# Side-chain swaps in a minibinder against a flavin reductase

A glutamine on a surface helix of the target, a flavin reductase from Flavobacteriales, meets three hydrophobic side chains of the starting design, a 91-residue minibinder. Every structure and outcome here comes from prediction, and no affinity has been measured.

Target sequence: MEQQDFRSICGQFATGITIITTTHNGKPYGFTANSFASVSLEPAIVLFCLKTASETNAVFQASKTFAVNILSEKQEAVSNAFASSKNSQEKRFEQVELLSSSAPVIKGGLGYLMGDIINYKVVGDHIVYFGKVMDGKRFEGNPLLYAKGGYQRLG

Starting design: MTLKEAREAVHELFQNMFKELGGELLTKYEADFLVSLFSFFAKELREAREAGEDEEEIQEEIERLEEVASQLEAYGVDPETAEELRAQLYQ

The two are predicted to dock like this:
Amino acid sequence: MEQQDFRSICGQFATGITIITTTHNGKPYGFTANSFASVSLEPAIVLFCLKTASETNAVFQASKTFAVNILSEKQEAVSNAFASSKNSQEKRFEQVELLSSSAPVIKGGLGYLMGDIINYKVVGDHIVYFGKVMDGKRFEGNPLLYAKGGYQRLG
Amino acid sequence: MTLKEAREAVHELFQNMFKELGGELLTKYEADFLVSLFSFFAKELREAREAGEDEEEIQEEIERLEEVASQLEAYGVDPETAEELRAQLYQ
Repeated sequence: MEQQDFRSICGQFATGITIITTTHNGKPYGFTANSFASVSLEPAIVLFCLKTASETNAVFQASKTFAVNILSEKQEAVSNAFASSKNSQEKRFEQVELLSSSAPVIKGGLGYLMGDIINYKVVGDHIVYFGKVMDGKRFEGNPLLYAKGGYQRLG
Repeated sequence: MTLKEAREAVHELFQNMFKELGGELLTKYEADFLVSLFSFFAKELREAREAGEDEEEIQEEIERLEEVASQLEAYGVDPETAEELRAQLYQ
């Protein structure tokens, strides 16, 4: 199967958008992911995926912590900023206000989950991270959606 | 976590990956990941040296990472890349 066909088919499955974040040596790091899923209720476990070529993998391996920031429809610019390999982490975090610096948690989303990375697996060209959730909070709003190669709206 | 404990954890991470391979060569993606990981920790080691950390501990970590570079080559990372990784320990 051609990569374009695979992406096109997978793109029919609408998702939200997250920013996955961590802190290492007092500095924030993050990237945009729509490859997020809840895995287990008890214990509460999520997964997220990051390309093996990303330099951010080393940061997650060192920190062993994560936060999942679920983006609202108002945060398309945030999604783009954290997805671009041309943006330094400093530039990415200039685009956001932090609700908490410890995770870090990005302000303005629909909610966050935070906790510890308990396992990972190199699977093809991505790393699957498994995170045990220790804390989280839900906020009101409409989600930023992604489908068919682009951002979508409810309704 | 102490710096010594952090460095031991880094070494264990590489050794666990090699153990899981069970003698098989790295895929190109596994190699990309491990090369990137090496470069990140090499940079942290250089920063620790510049900060004036204990030279004996720095030298011990250099030796561990030199061994890792050789293992990466043995598991399929090309010799030029492995030599570039070794050079990063001294920049």

The binder's first two helices face this glutamine, Gln61, and the neighbouring loops and strands. Each trial makes one swap in the baseline, the best design up to that point, and is compared with it.

Trial 1. The swap is leucine 37 to arginine, on binder helix 2, where the leucine rests on target Ala58 and Gln61. The variant is predicted to bind far worse. It finds no reliable pose, probably because a long, charged side chain is hard to bury against this helix.

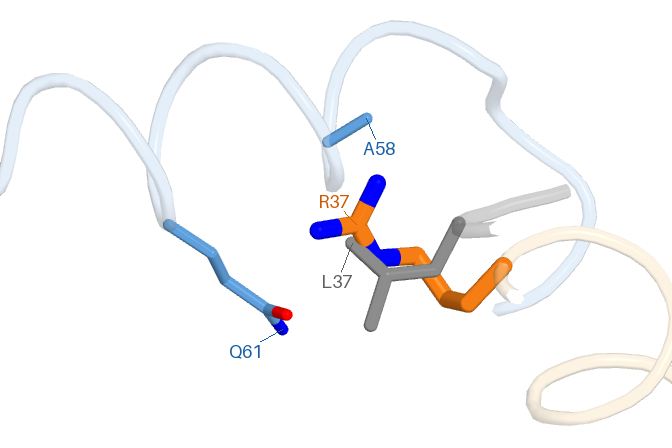
Leucine 37 to arginine, with the old side chain in gray, the new one in orange, and target Ala58 and Gln61 in blue. Here and below, any dashes link polar atoms that lie close in one sampled model; some don't hold up in repeat predictions, and the text doesn't count them.

Trial 2. Changing aspartate 32 to isoleucine alters a helix 2 residue that has no consistent contact with the target. This design comes out far behind in the prediction and cannot be placed with confidence. No lost contact explains the result, though the position may need a polar group.

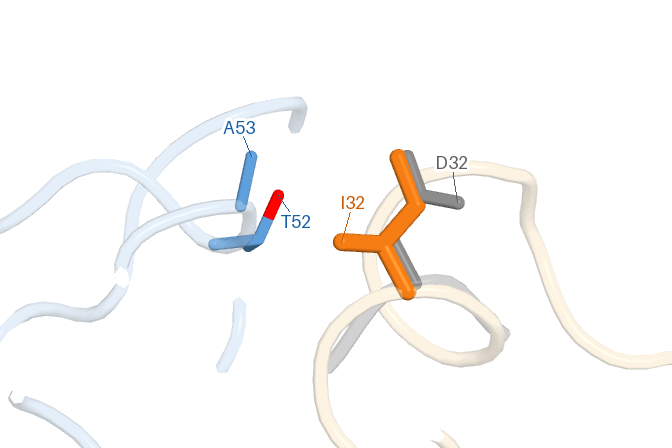
Aspartate 32 to isoleucine, overlaid on the earlier pose, near target Thr52 and Ala53.

Trial 3. Further along helix 2, the swap is glutamate 44 to glutamine. The glutamate lies against target His24 and hydrogen-bonds to both His24 and Asn25. The change is predicted to destabilize the complex, and the pose becomes uncertain. Since the two side chains are nearly the same shape, the negative charge probably matters.

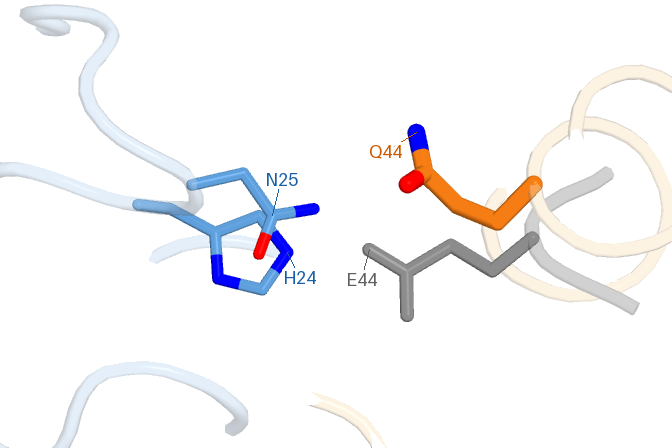
Glutamate 44 to glutamine beside target His24 and Asn25.

Trial 4. Swapping aspartate 32 to glutamate lengthens a binder side chain that lacks a steady partner. The variant is predicted to bind better and becomes the baseline. Glu32 hydrogen-bonds to target Thr52 and touches Ala53, suggesting that one extra methylene brings the carboxylate within reach of this loop.

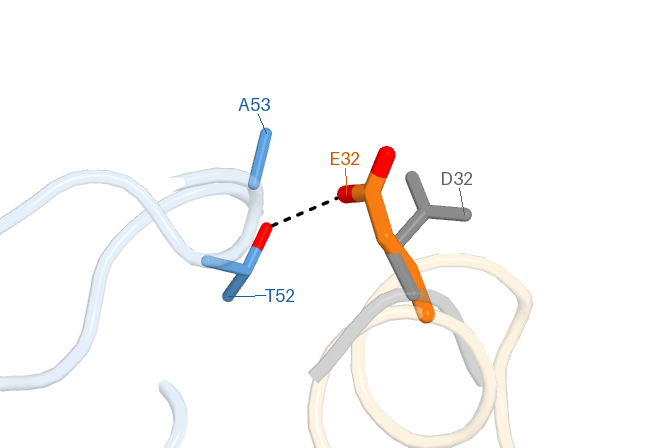
Aspartate 32 to glutamate beside target Thr52 and Ala53.

Trial 5. The binder residue that now meets target Thr52 and Ala53 changes again, glutamate 32 to leucine. Predicted binding is much worse, and no dependable pose emerges. Leucine's side chain cannot hydrogen-bond to the threonine, which is the likely cost.

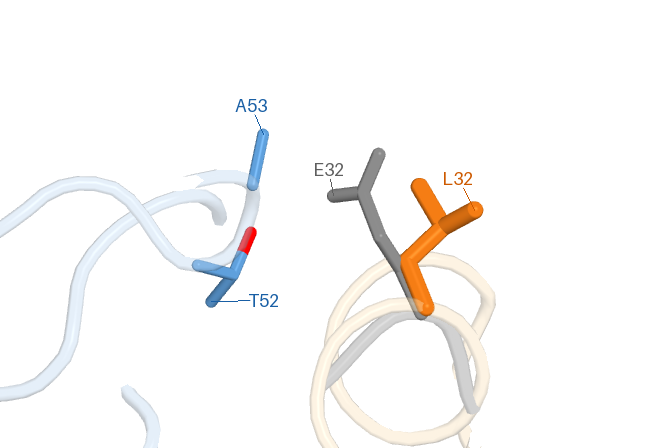
Glutamate 32 to leucine, overlaid on the earlier pose, near target Thr52 and Ala53.

Trial 6. The swap of glutamate 30 to leucine affects a helix 2 residue that leans on Val122 in a target strand. It is predicted to destabilize the complex severely, leaving the binder's placement unresolved. Leucine would ordinarily suit a valine neighbour, so this contact does not explain the loss.

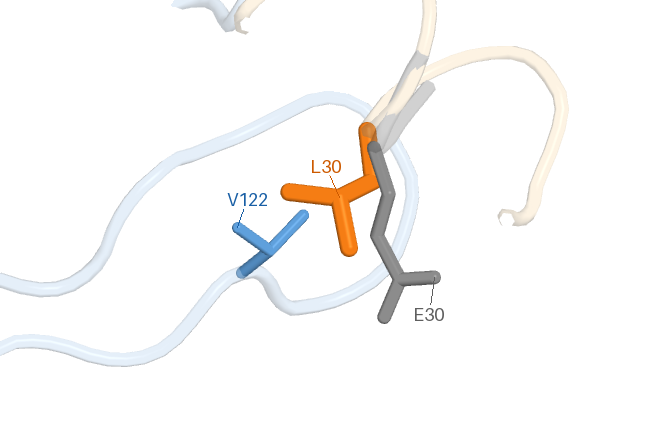
Glutamate 30 to leucine, overlaid on the earlier pose, near target Val122.

Trial 7. On binder helix 1, changing leucine 13 to valine shortens a side chain that touches target Gln61. The variant comes out far ahead in the prediction and is carried forward. Val13 still meets Gln61, while binder Met1 gains contacts with target Ser63 and Lys64, and binder Leu3 with target Asn25. The smaller residue may let the start of helix 1 settle closer.

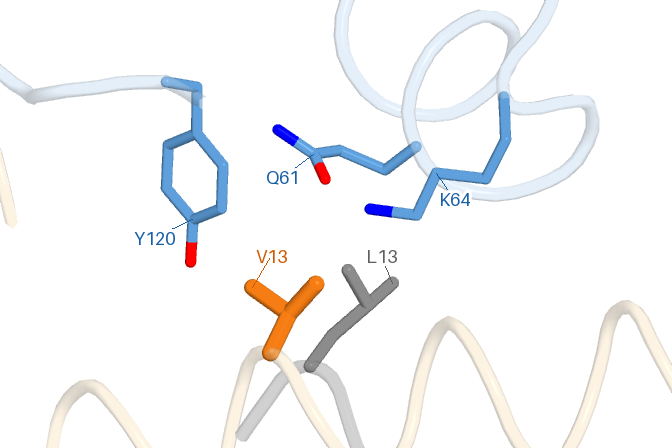
Leucine 13 to valine with target Gln61, Lys64 and Tyr120.

Trial 8. The swap is phenylalanine 33 to leucine, on helix 2, where the ring nestles among target Asn57, Gln61, Val122 and Ile127. The result is predicted to bind far worse. Leu33 keeps Asn57 and Ile127 and adds Thr52, but loses Gln61 and Val122. Binder Met17 gains target Tyr120, while the Met1 and Leu3 contacts disappear. Leucine seems too small to span the gap between target helix and strands.

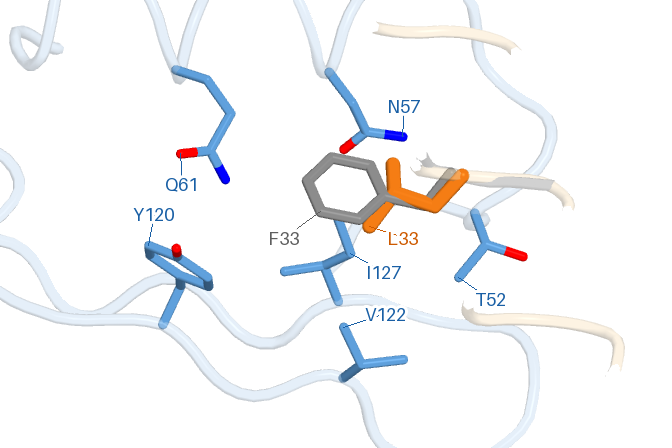
Phenylalanine 33 to leucine among target Thr52, Asn57, Gln61, Tyr120, Val122 and Ile127.

Trial 9. Changing glutamate 30 to glycine removes a binder side chain resting on target Val122. In the prediction, this falls far behind. Gly30 only grazes Val122, and the pose shifts: the binder gains contacts with target Thr52 and Tyr120, but its Met1 and Ala6 let go of target residues 62 to 64. Glycine may loosen the helix, though leucine's poor result here suggests that glutamate's polarity also counts.

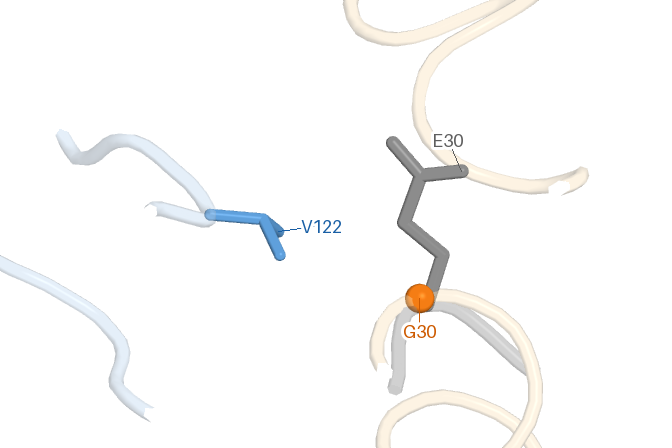
Glutamate 30 to glycine beside target Val122.

Trial 10. On helix 1, the swap is alanine 9 to asparagine, where the alanine just brushes target Gln61 and Lys64. It is predicted to stabilize the complex and joins the baseline. Asn9 hydrogen-bonds to the backbone of target Ala62 and lies against Ala62 and Lys64. These gains apparently outweigh a lost contact between binder Met1 and that lysine.

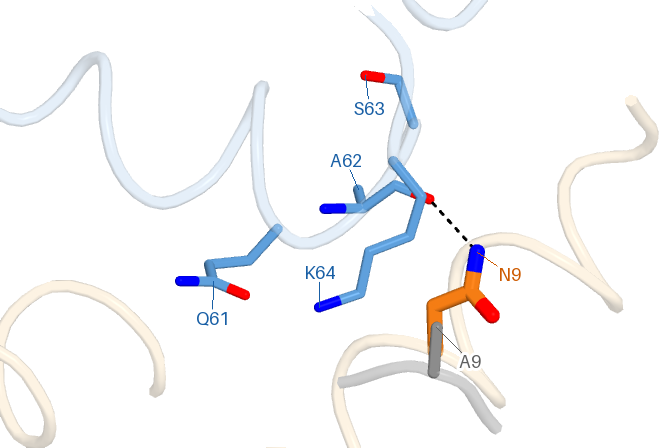
Alanine 9 to asparagine with target Gln61, Ala62, Ser63 and Lys64.

Trial 11. Swapping asparagine 9 to leucine replaces the amide bonded to target Ala62 with a hydrocarbon of similar size. The variant is predicted to bind much worse. Leu9 touches Gln61 and Ala62 without the hydrogen bond. New contacts form, including a salt bridge from binder Glu12 to target Lys64, but binder Met1, Leu3 and Ala6 lose their former ones. The bond may help position helix 1.

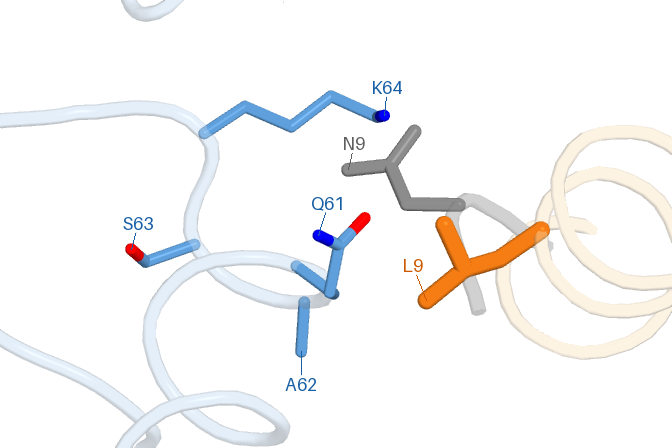
Asparagine 9 to leucine with target Gln61, Ala62, Ser63 and Lys64.

Trial 12. The same binder position, in contact with target Ala62 and Lys64, takes the swap asparagine 9 to serine. This design comes out behind in the prediction. Ser9 hydrogen-bonds to the backbone of Gln61 instead and loses the packing, probably because it is too short to do both jobs.

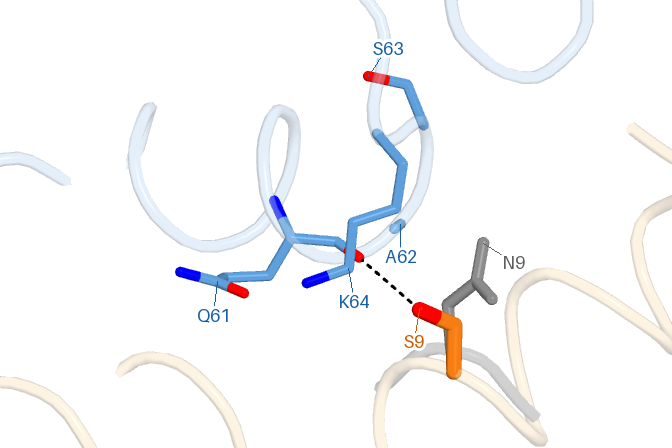
Asparagine 9 to serine with target Gln61, Ala62, Ser63 and Lys64.

Trial 13. Changing valine 13 to tryptophan enlarges a binder residue set against target Gln61. The prediction is a strongly destabilized complex. Trp13 reaches Gln61 and Lys64, and contacts with target Tyr120 appear elsewhere, but the binder loses its Asn9 hydrogen bond and its Met1 and Leu3 contacts. Bulk here likely pushes helix 1 away, consistent with valine's advantage over leucine.

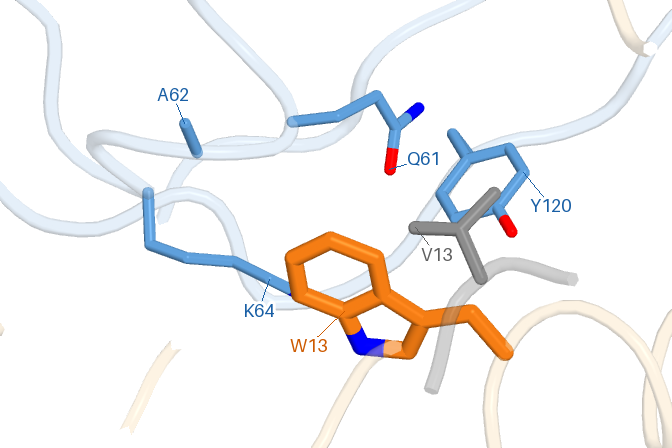
Valine 13 to tryptophan with target Gln61, Ala62, Lys64 and Tyr120.

Trial 14. The swap is leucine 37 to tryptophan, at a binder position that now touches only target Ala58. The variant lands far behind in the prediction. Trp37 covers Ala58, Gln61 and Ala62, and binder Phe40 also reaches Ala62, yet binder Met1, Leu3 and Ala6 lose contacts. The large ring may act as a wedge.

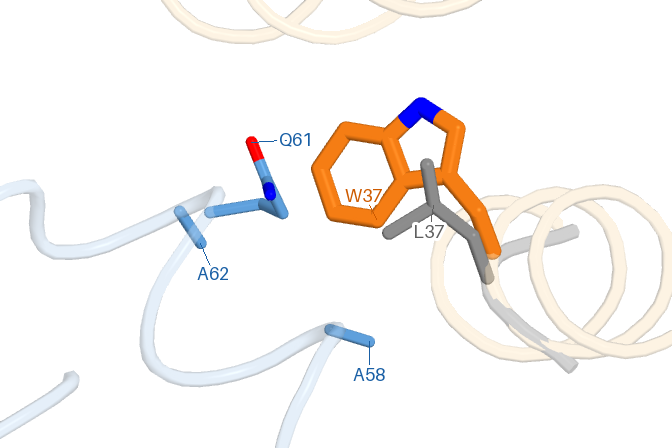
Leucine 37 to tryptophan with target Ala58, Gln61 and Ala62.

Trial 15. Early in helix 1, changing alanine 6 to phenylalanine adds a ring to a methyl group that sits on target Ala62. Predicted binding is worse. Phe6 keeps Ala62 and adds target His24 and Ser63, so the contacts alone do not explain the decline, although crowding is possible.

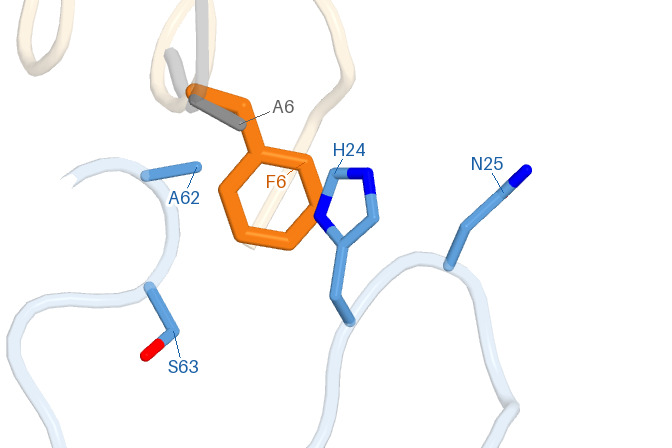
Alanine 6 to phenylalanine with target His24, Asn25, Ala62 and Ser63.

Trial 16. One turn along, the swap is valine 10 to leucine, where the valine also touches target Ala62. The variant comes out ahead in the prediction and becomes the baseline. Leu10 spans target Gln61 and Ala62, and binder Leu37 regains Gln61, although binder Phe40 loses target His24. The longer side chain plausibly fills spare room against the target helix.

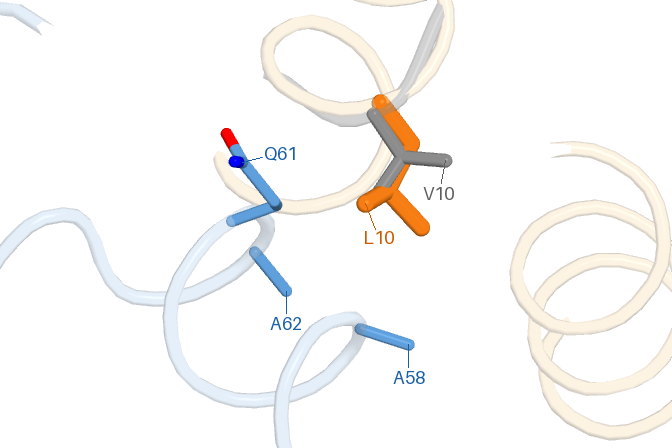
Valine 10 to leucine with target Ala58, Gln61 and Ala62.

Trial 17. The swap of glutamate 32 to leucine recurs in this baseline, where the glutamate touches target Thr52 and Ala53 and hydrogen-bonds to the threonine and the alanine's backbone. The variant is predicted to bind far worse, with no trustworthy pose. The changes on helix 1 apparently cannot make up for these polar bonds.

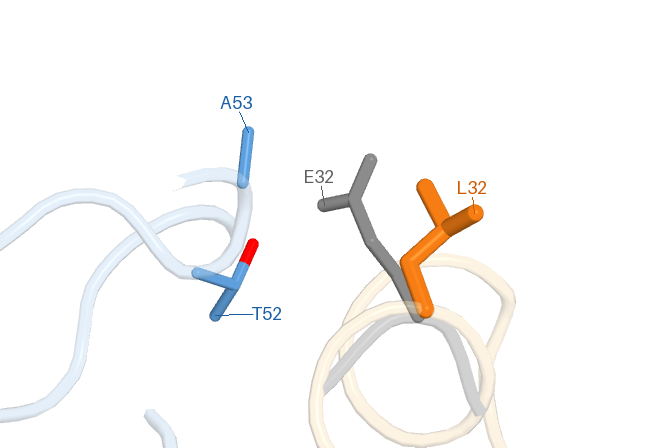
Glutamate 32 to leucine, overlaid on the earlier pose, beside target Thr52 and Ala53.

The best design overall is the variant from trial 16: MTLKEARENLHEVFQNMFKELGGELLTKYEAEFLVSLFSFFAKELREAREAGEDEEEIQEEIERLEEVASQLEAYGVDPETAEELRAQLYQ

It carries aspartate 32 to glutamate, leucine 13 to valine, alanine 9 to asparagine and valine 10 to leucine. It is predicted to bind far better than the start, and its interface is modelled with confidence.

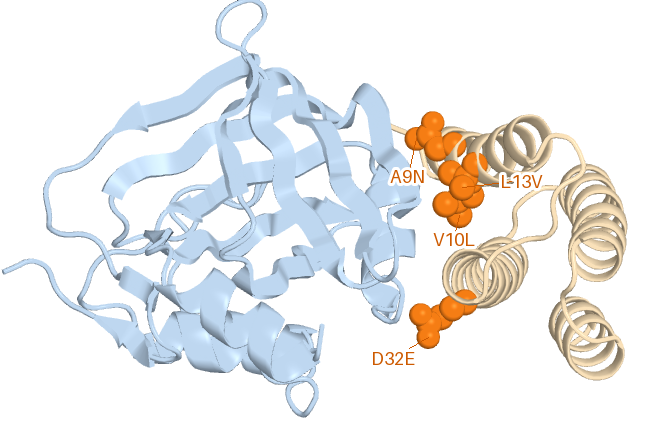
The final complex, with the target in pale blue, the binder in pale orange, and side chains that differ from the start as orange spheres.

Against this target, the predictions favor a closely fitted hydrophobic center flanked by polar anchors. On binder helix 2, that means an aromatic Phe33 bridging the target helix and strands, and a medium-sized Leu37 over target Ala58 and Gln61. Glutamate is favored at binder position 32 to reach target Thr52 and Ala53, at 44 to bond with target His24, and, for less clear reasons, at 30 beside target Val122.

On helix 1, the predictions favor a small Ala6, an Asn9 that bonds to the backbone of target Ala62, a leucine at 10 and a compact valine at 13. They disfavor hydrophobic replacements at binder positions 9, 30 and 32, glycine at 30, arginine at 37 and loss of the charge at 44. Large rings at 6, 13 and 37 are also disfavored: each touches more of the target locally, yet is predicted to bind worse.